How does a small protein hold a surface that mixes greasy side chains with backbone groups needing hydrogen-bond partners? That was the problem posed by this site, a strand flanked by helices and loops on the phosphatase-like domain-containing beta-lactamase hydrolase-like protein from Roseobacteraceae.

Target sequence: MTAQISTDDLPLIHALGFRSVMCNRPDGETQDQQLFAAIAQAADNVEMVSCYLPVPREGPSPETISSFLEALDTLPKPILAYCASGERSKRLFEKAHSEKSDTT

Starting minibinder, 81 residues: SPHFFFFFGASEEEYEEIERELEEIFEEFRRGRDREEVGEKFAELLRKMAELGMVAFVPEEEEARELFRLALRVLRRRREQ

Predicted structure:
Amino acid sequence: MTAQISTDDLPLIHALGFRSVMCNRPDGETQDQQLFAAIAQAADNVEMVSCYLPVPREGPSPETISSFLEALDTLPKPILAYCASGERSKRLFEKAHSEKSDTT
Amino acid sequence: SPHFFFFFGASEEEYEEIERELEEIFEEFRRGRDREEVGEKFAELLRKMAELGMVAFVPEEEEARELFRLALRVLRRRREQ
């Protein structure tokens, strides 16, 4: 099983125009997964901001959702996020979107 | 939809257009069309999302992961020229 993002990808992601990378995959889920620290160094080398915001298989906690909303406000855009599962990312997006709509 | 890219900051119209383009690219990929051309189309879509300021998620599913890697390989090749 190969990592979704490798350190070699960061210069290409920057060339596409992205200015931040967000890791939603917890470290250590697979043996060949690159640790966030390595991705963060590669991002720094191309002057991209990195953010570690892991979403476990059980789904995002309220604290994770709050951190995600804060990151959307503060990280340099555009942001490229990567995750372990499309379902986990979808759950994060759906919960974050609901909270933005529910401002009262 | 089996899409794994999530977008914030785009208008509803922009979101719908990106979704249509993504579906078309996935269909071409599934048919086994010219892989270089498909990869280039996806790289351009990624660039378009970046220009709009969208947040994009890299999908985990095998088909979507392969398409993403294809786009990066095409971009790498063009930069090496």

All structures and changes in binding here came from prediction, not experiment. The binder's second strand paired with target Ile79 and Ala81, while its second and third helices lay against the region around target Leu12 and Leu16. Mutations always refer to the binder, and each variant was compared with the baseline, the best design up to that point.

## Variant 1: F4M, V58R, R79A

Binder Phe4 grazed target Gly86, and binder Arg79 rested on target Ala15. In the paired strand, binder Val58 touched target Leu80 and hydrogen-bonded to the Ala81 backbone. Together, the mutations were predicted to be severely damaging. No reliable pose emerged. Forcing a charge against target Leu80 was a plausible cause, though V58R was not tested alone.

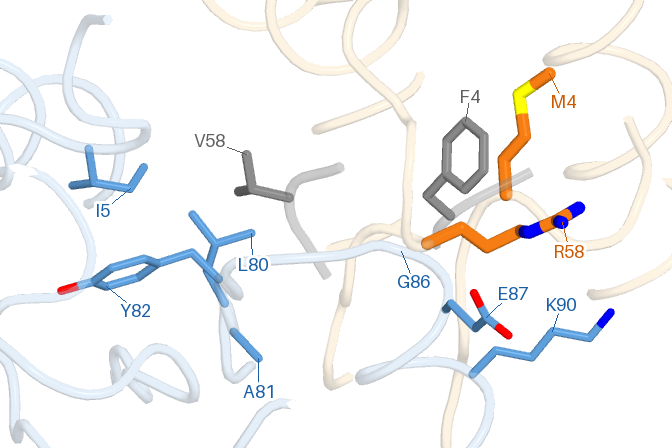
V58R and F4M, overlaid on the earlier pose, with old side chains gray, new ones orange, and target residues including Leu80, Ala81 and Gly86 blue. Dashes in these pictures mark polar contacts in a single prediction; some don't hold up in repeat predictions, and the text doesn't count them.

## Variant 2: L75K

Leu75, on the binder's third helix, lay against target Leu12 and Leu16. Lysine brought a large predicted loss. It touched target Ala15 and Leu16 but left Leu12, and binder Phe68 and Arg79 also lost contacts. This nonpolar patch probably offered the charge little compensation for shedding water.

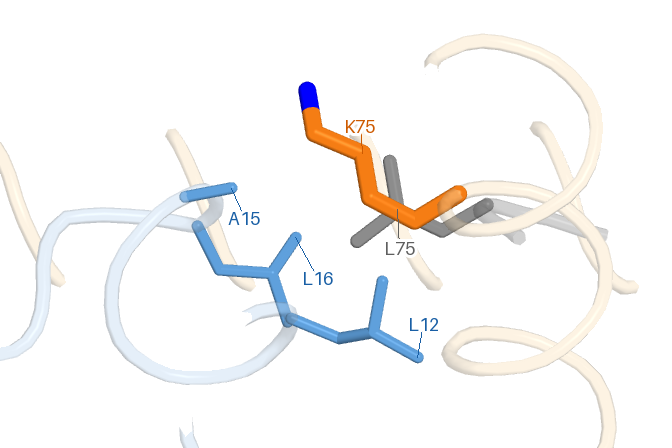
L75K beside target Leu12, Ala15 and Leu16.

## Variant 3: F7L, A56G, R69Q

Binder Phe7 brushed target Phe93, and binder Ala56 touched target Phe18 from the paired strand. Binder Arg69 formed a salt bridge with target Asp9 and hydrogen bonds to the backbone of Ala3 and Gln4. The set was predicted to weaken binding greatly. Gly56 kept the strand pairing but lost target Phe18, Gln69 made only glancing contacts, and Leu7 stayed marginal. Either the lost packing or the lost polar bonds could have been responsible.

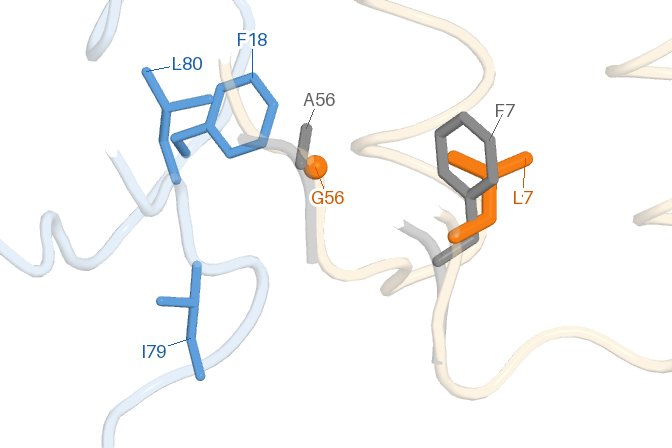
A56G and F7L, with target Phe18, Ile79 and Leu80.

## Variant 4: F6I, A43I, R69T

Phe6, on the binder's first strand, covered target Ser89, Lys90 and Phe93. Binder Ala43 skimmed target Leu16, and binder Arg69 held target Asp9. Predicted binding was badly impaired. Ile6 gave up target Ser89, Ile43 gained nothing, and Thr69 had no lasting partner. A second loss involving Arg69 suggested that its polar bonds mattered, although other mutations accompanied it both times.

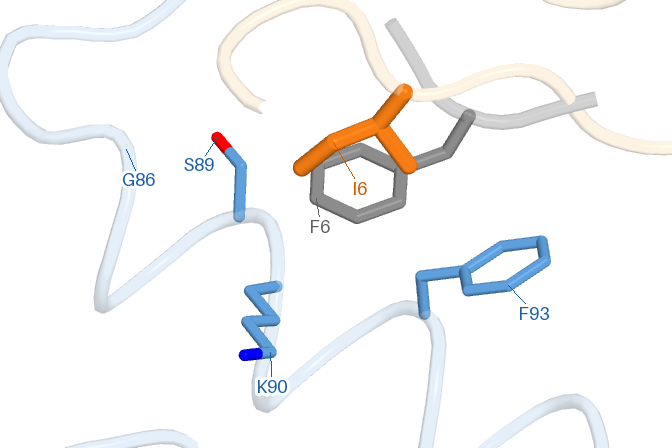
F6I near target Gly86, Ser89, Lys90 and Phe93.

## Variant 5: A50K

Ala50, on the binder's second helix, nestled among target Gly17, Phe18 and Pro78. Lysine was predicted to be highly damaging, and the complex could not be modelled with confidence. A niche that suited a methyl group probably had no room for a long, charged chain.

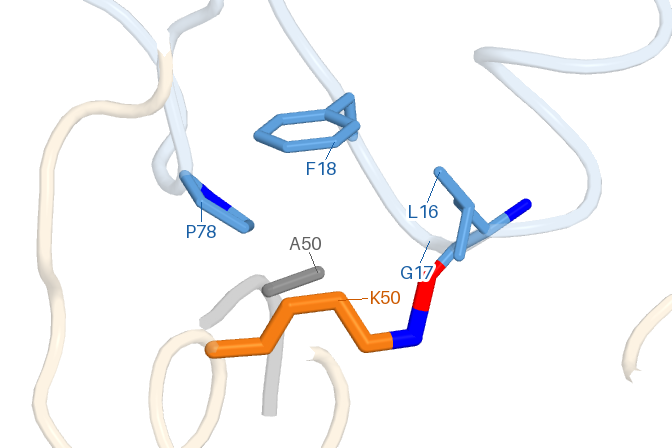
A50K with target Leu16, Gly17, Phe18 and Pro78.

## Variant 6: A43L, P59S, R65M

Binder Ala43 scarcely reached target Leu16. Target Gln4 had a hydrogen bond with the backbone of binder Pro59 and faint contact with binder Arg65. This combination was predicted to improve binding and became the baseline.

Leu43 now rested on target Leu16, Ser59 on target Ser85, and Met65 on target Ala3, Gln4 and Ile5. Binder Glu60, though unchanged, gained contact with target Tyr82 and hydrogen bonds to the backbone of Ile5 and Cys83. Removing proline may have let the strand's end settle while the new nonpolar side chains added packing, but their shares could not be separated.

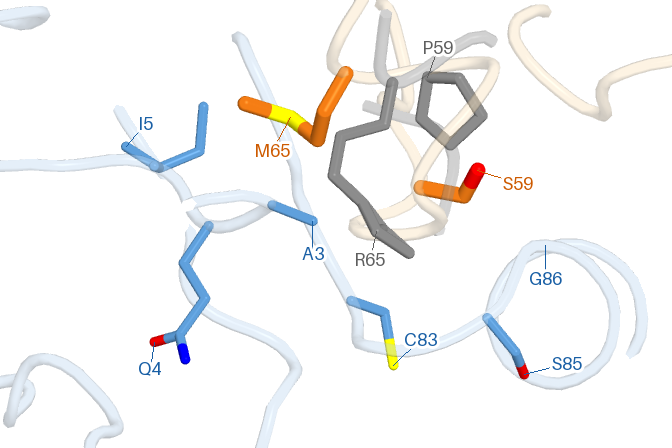
R65M and P59S among target Ala3, Gln4, Ile5, Cys83 and Ser85.

## Variant 7: L75K

In the new baseline, binder Leu75 touched target Leu12, Ala15 and Leu16. Lysine was again predicted to weaken binding sharply. It lost target Leu12, and binder Ala50 slipped off target Gly17 and Pro78. New contacts at binder Phe7 and Phe57 apparently could not make up for this.

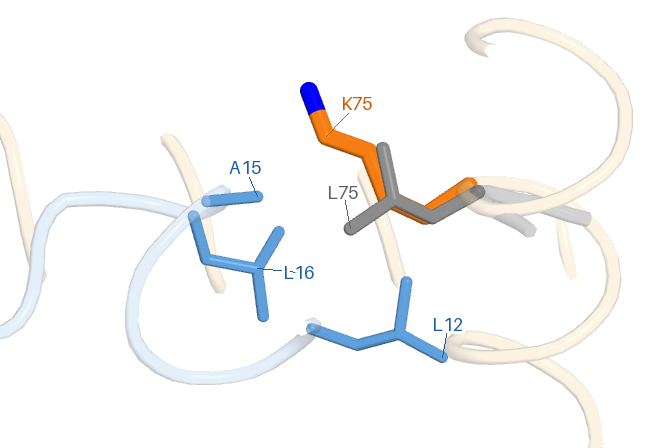
L75K against target Leu12, Ala15 and Leu16.

## Variant 8: F6Y, L46Y, F57Y

Binder Phe6 had no persistent contact in this baseline. Binder Leu46 met target Leu16, and binder Phe57 met target Phe68, Ala81 and Ser89. The tyrosines produced a predicted loss.

Yet Tyr6 reached target Phe93, Tyr46 added target Phe18, and Tyr57 hydrogen-bonded to the backbone of target Ser85 and Gly86, while leaving Phe68. Burying hydroxyl groups may have been costly, but the contacts did not clearly explain the result.

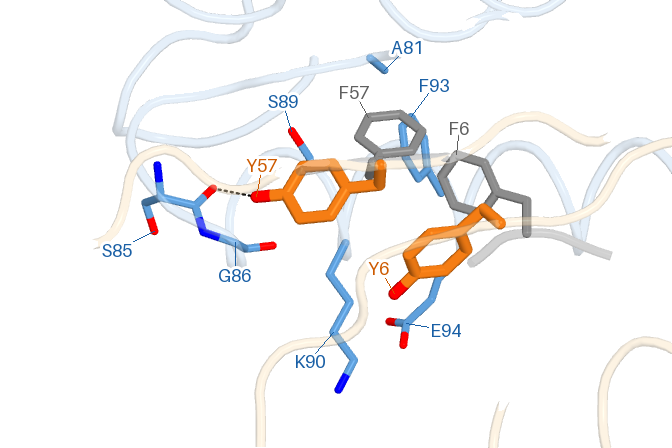
F57Y and F6Y near target Ala81, Ser85, Gly86, Ser89 and Phe93.

## Variant 9: F57A

The ring of binder Phe57 projected from the paired strand onto target Phe68, Ala81 and Ser89. Its removal was predicted to be tolerated, with little change, and the baseline stayed. Ala57 touched target Ala81 and Phe93. Binder Val58 and Ser59 gained contacts while Leu43 and Glu61 lost some, so local adjustment may have offset the missing ring.

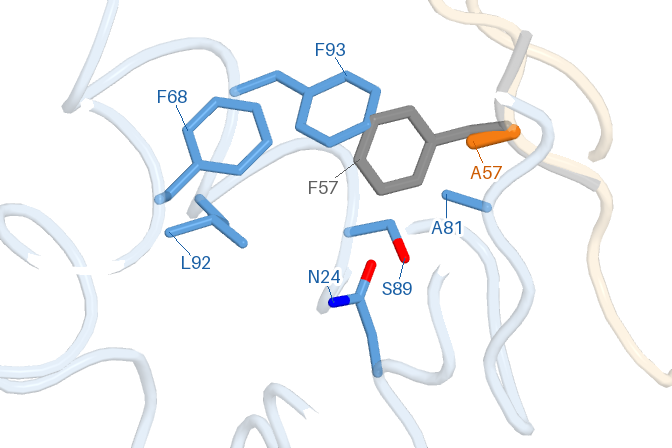
F57A with target Phe68, Ala81, Ser89 and Phe93.

## Variant 10: A56V

Binder Ala56 touched target Phe18, with its backbone bonded to target Ile79 and Ala81. Valine was predicted to be advantageous and was carried forward. It preserved those interactions and added target Leu80, while binder Val55 gained target Leu72. Valine favors strand geometry, and its extra methyl groups probably filled spare nonpolar space.

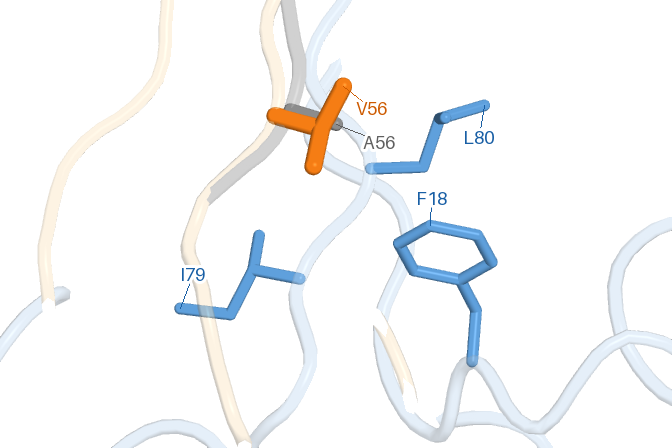
A56V beside target Phe18, Ile79 and Leu80.

## Variant 11: G9R

Gly9, in the loop after the binder's first strand, had no stable contact with the target. Arginine was predicted to impair binding. It came close to target Lys100, and binder Phe6 lost target Gly86. Repulsion between the positive charges was a likely cause.

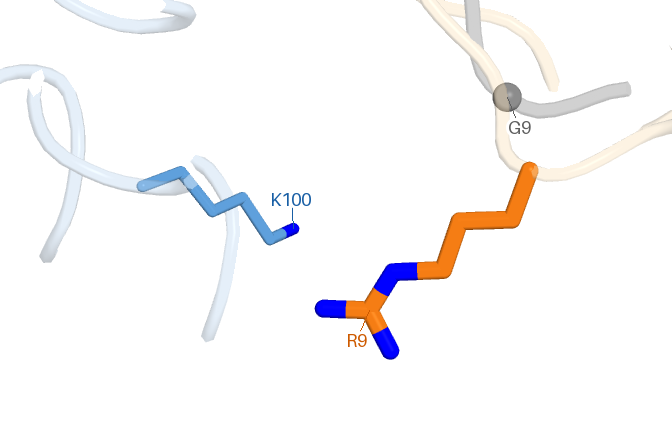
G9R and target Lys100.

## Variant 12: L75K

With Val56 in place, binder Leu75 still spanned target Leu12, Ala15 and Leu16. Once more, the predicted loss was large. Lysine retained only target Ala15. The same result in three backgrounds argued that this position needed to cover the target's leucines with hydrocarbon.

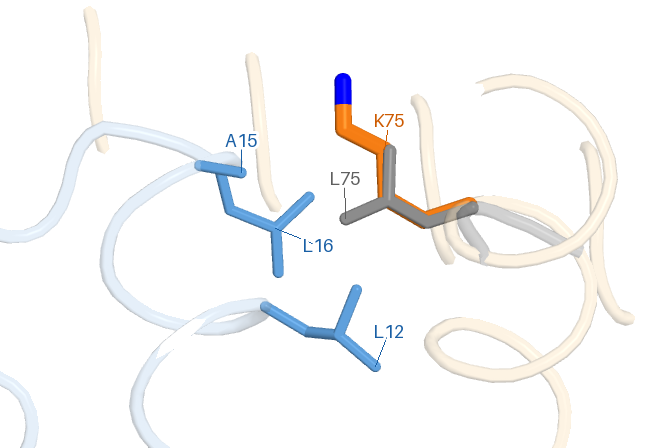
L75K near target Leu12, Ala15 and Leu16.

## Variant 13: A10G

Binder Ala10 sat in a loop without a regular target partner. Glycine left predicted binding about the same and was not adopted. It found no partner either, which probably explained the indifference.

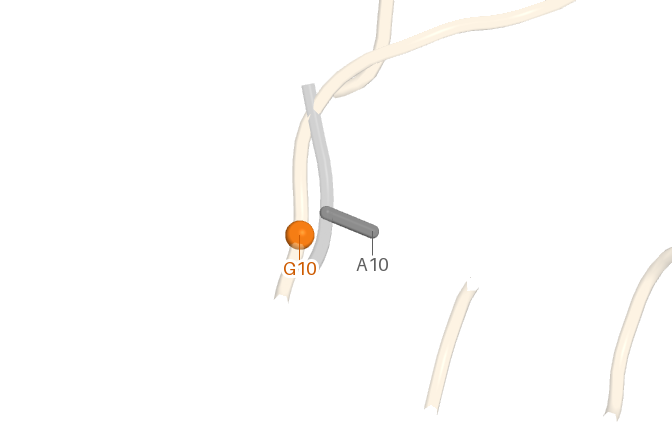
A10G, with no target residue near enough to draw.

## Variant 14: L46A

From the binder's second helix, Leu46 leaned on target Leu16. Shortening it was predicted to weaken binding. Alanine still touched that leucine, but binder Ala50 lost target Gly17 and binder Glu60 lost target Ala84. Leucine's bulk may have helped seat the helix.

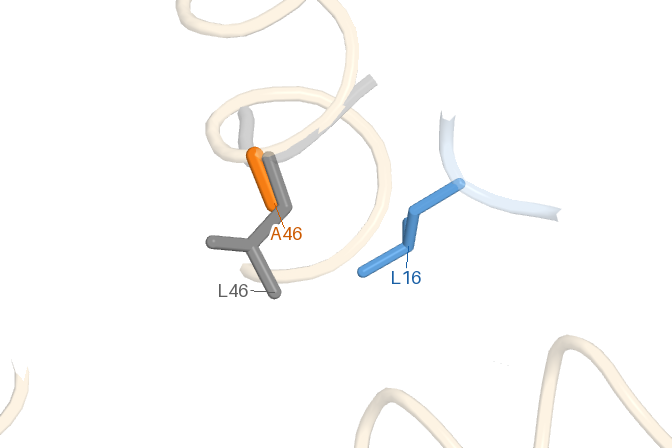
L46A next to target Leu16.

## Variant 15: F8Y, V56A, E61D

Binder Phe8 lay among target Phe68, Leu72 and Phe93, and binder Val56 against target Phe18 and Leu80. Binder Glu61 touched target Ser85 and hydrogen-bonded to the Gly86 backbone. These mutations were predicted to be damaging. Tyr8 kept only target Leu72, Ala56 lost target Leu80, and the shorter Asp61 lost the hydrogen bond. Undoing A56V probably contributed, though all three sites shed contacts.

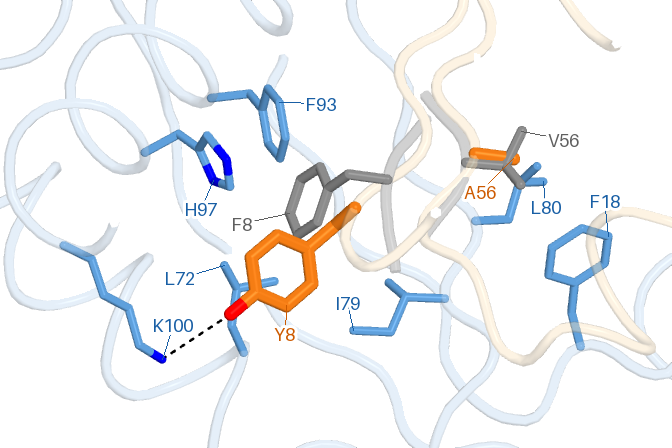
V56A and F8Y with target Phe18, Leu72, Leu80 and Phe93.

## Variant 16: M54Y, V58A, R76M

Binder Met54 shared a backbone hydrogen bond with target Ile79. Binder Val58 covered target Leu80 while pairing with Ala81 and Cys83, and binder Arg76 lay along target Leu12. A large predicted loss followed.

Those backbone bonds survived, Tyr54 added target Lys77, and Met76 kept target Leu12, but Ala58 no longer reached target Leu80. As in variant 1, losing binder Val58 was a reasonable but unproven explanation.

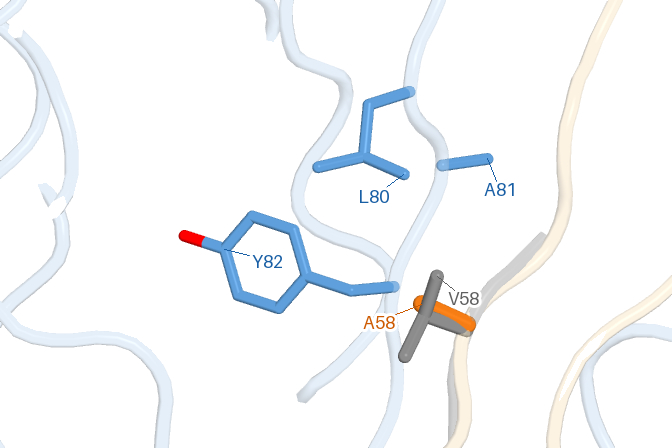
V58A beside target Leu80, Ala81 and Tyr82.

## The best design

Variant 10, carrying A43L, A56V, P59S and R65M, was the best overall, with a confidently modelled interface and a large predicted gain over the start.

Final sequence: SPHFFFFFGASEEEYEEIERELEEIFEEFRRGRDREEVGEKFLELLRKMAELGMVVFVSEEEEAMELFRLALRVLRRRREQ

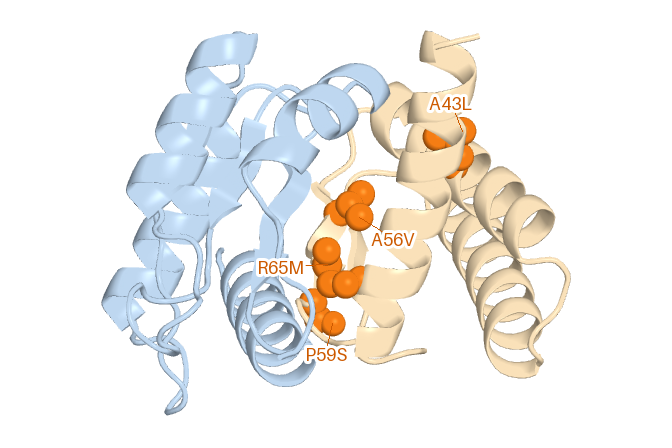
The final complex, with the target pale blue, the binder pale orange, and side chains differing from the start as orange spheres.

## What this target wants

The predictions favored a binder strand paired with the backbone of target Ile79, Ala81 and Cys83, with valines at binder positions 56 and 58 covering target Phe18 and Leu80. The evidence was direct for Val56 and circumstantial for Val58, while the ring at 57 was dispensable. Around target Leu12 and Leu16, they favored leucines at binder positions 46 and 75, with a small alanine at 50.

Support for the rest came from combined mutations. On the binder, these pointed to Phe8 for the target's aromatic patch, Arg69 opposite target Asp9, the trio of Leu43, Ser59 and Met65, and Glu61 within reach of the target backbone. The clearest things to avoid were lysine at binder position 50 or 75, arginine near target Lys100, and trimming binder Leu46 to alanine.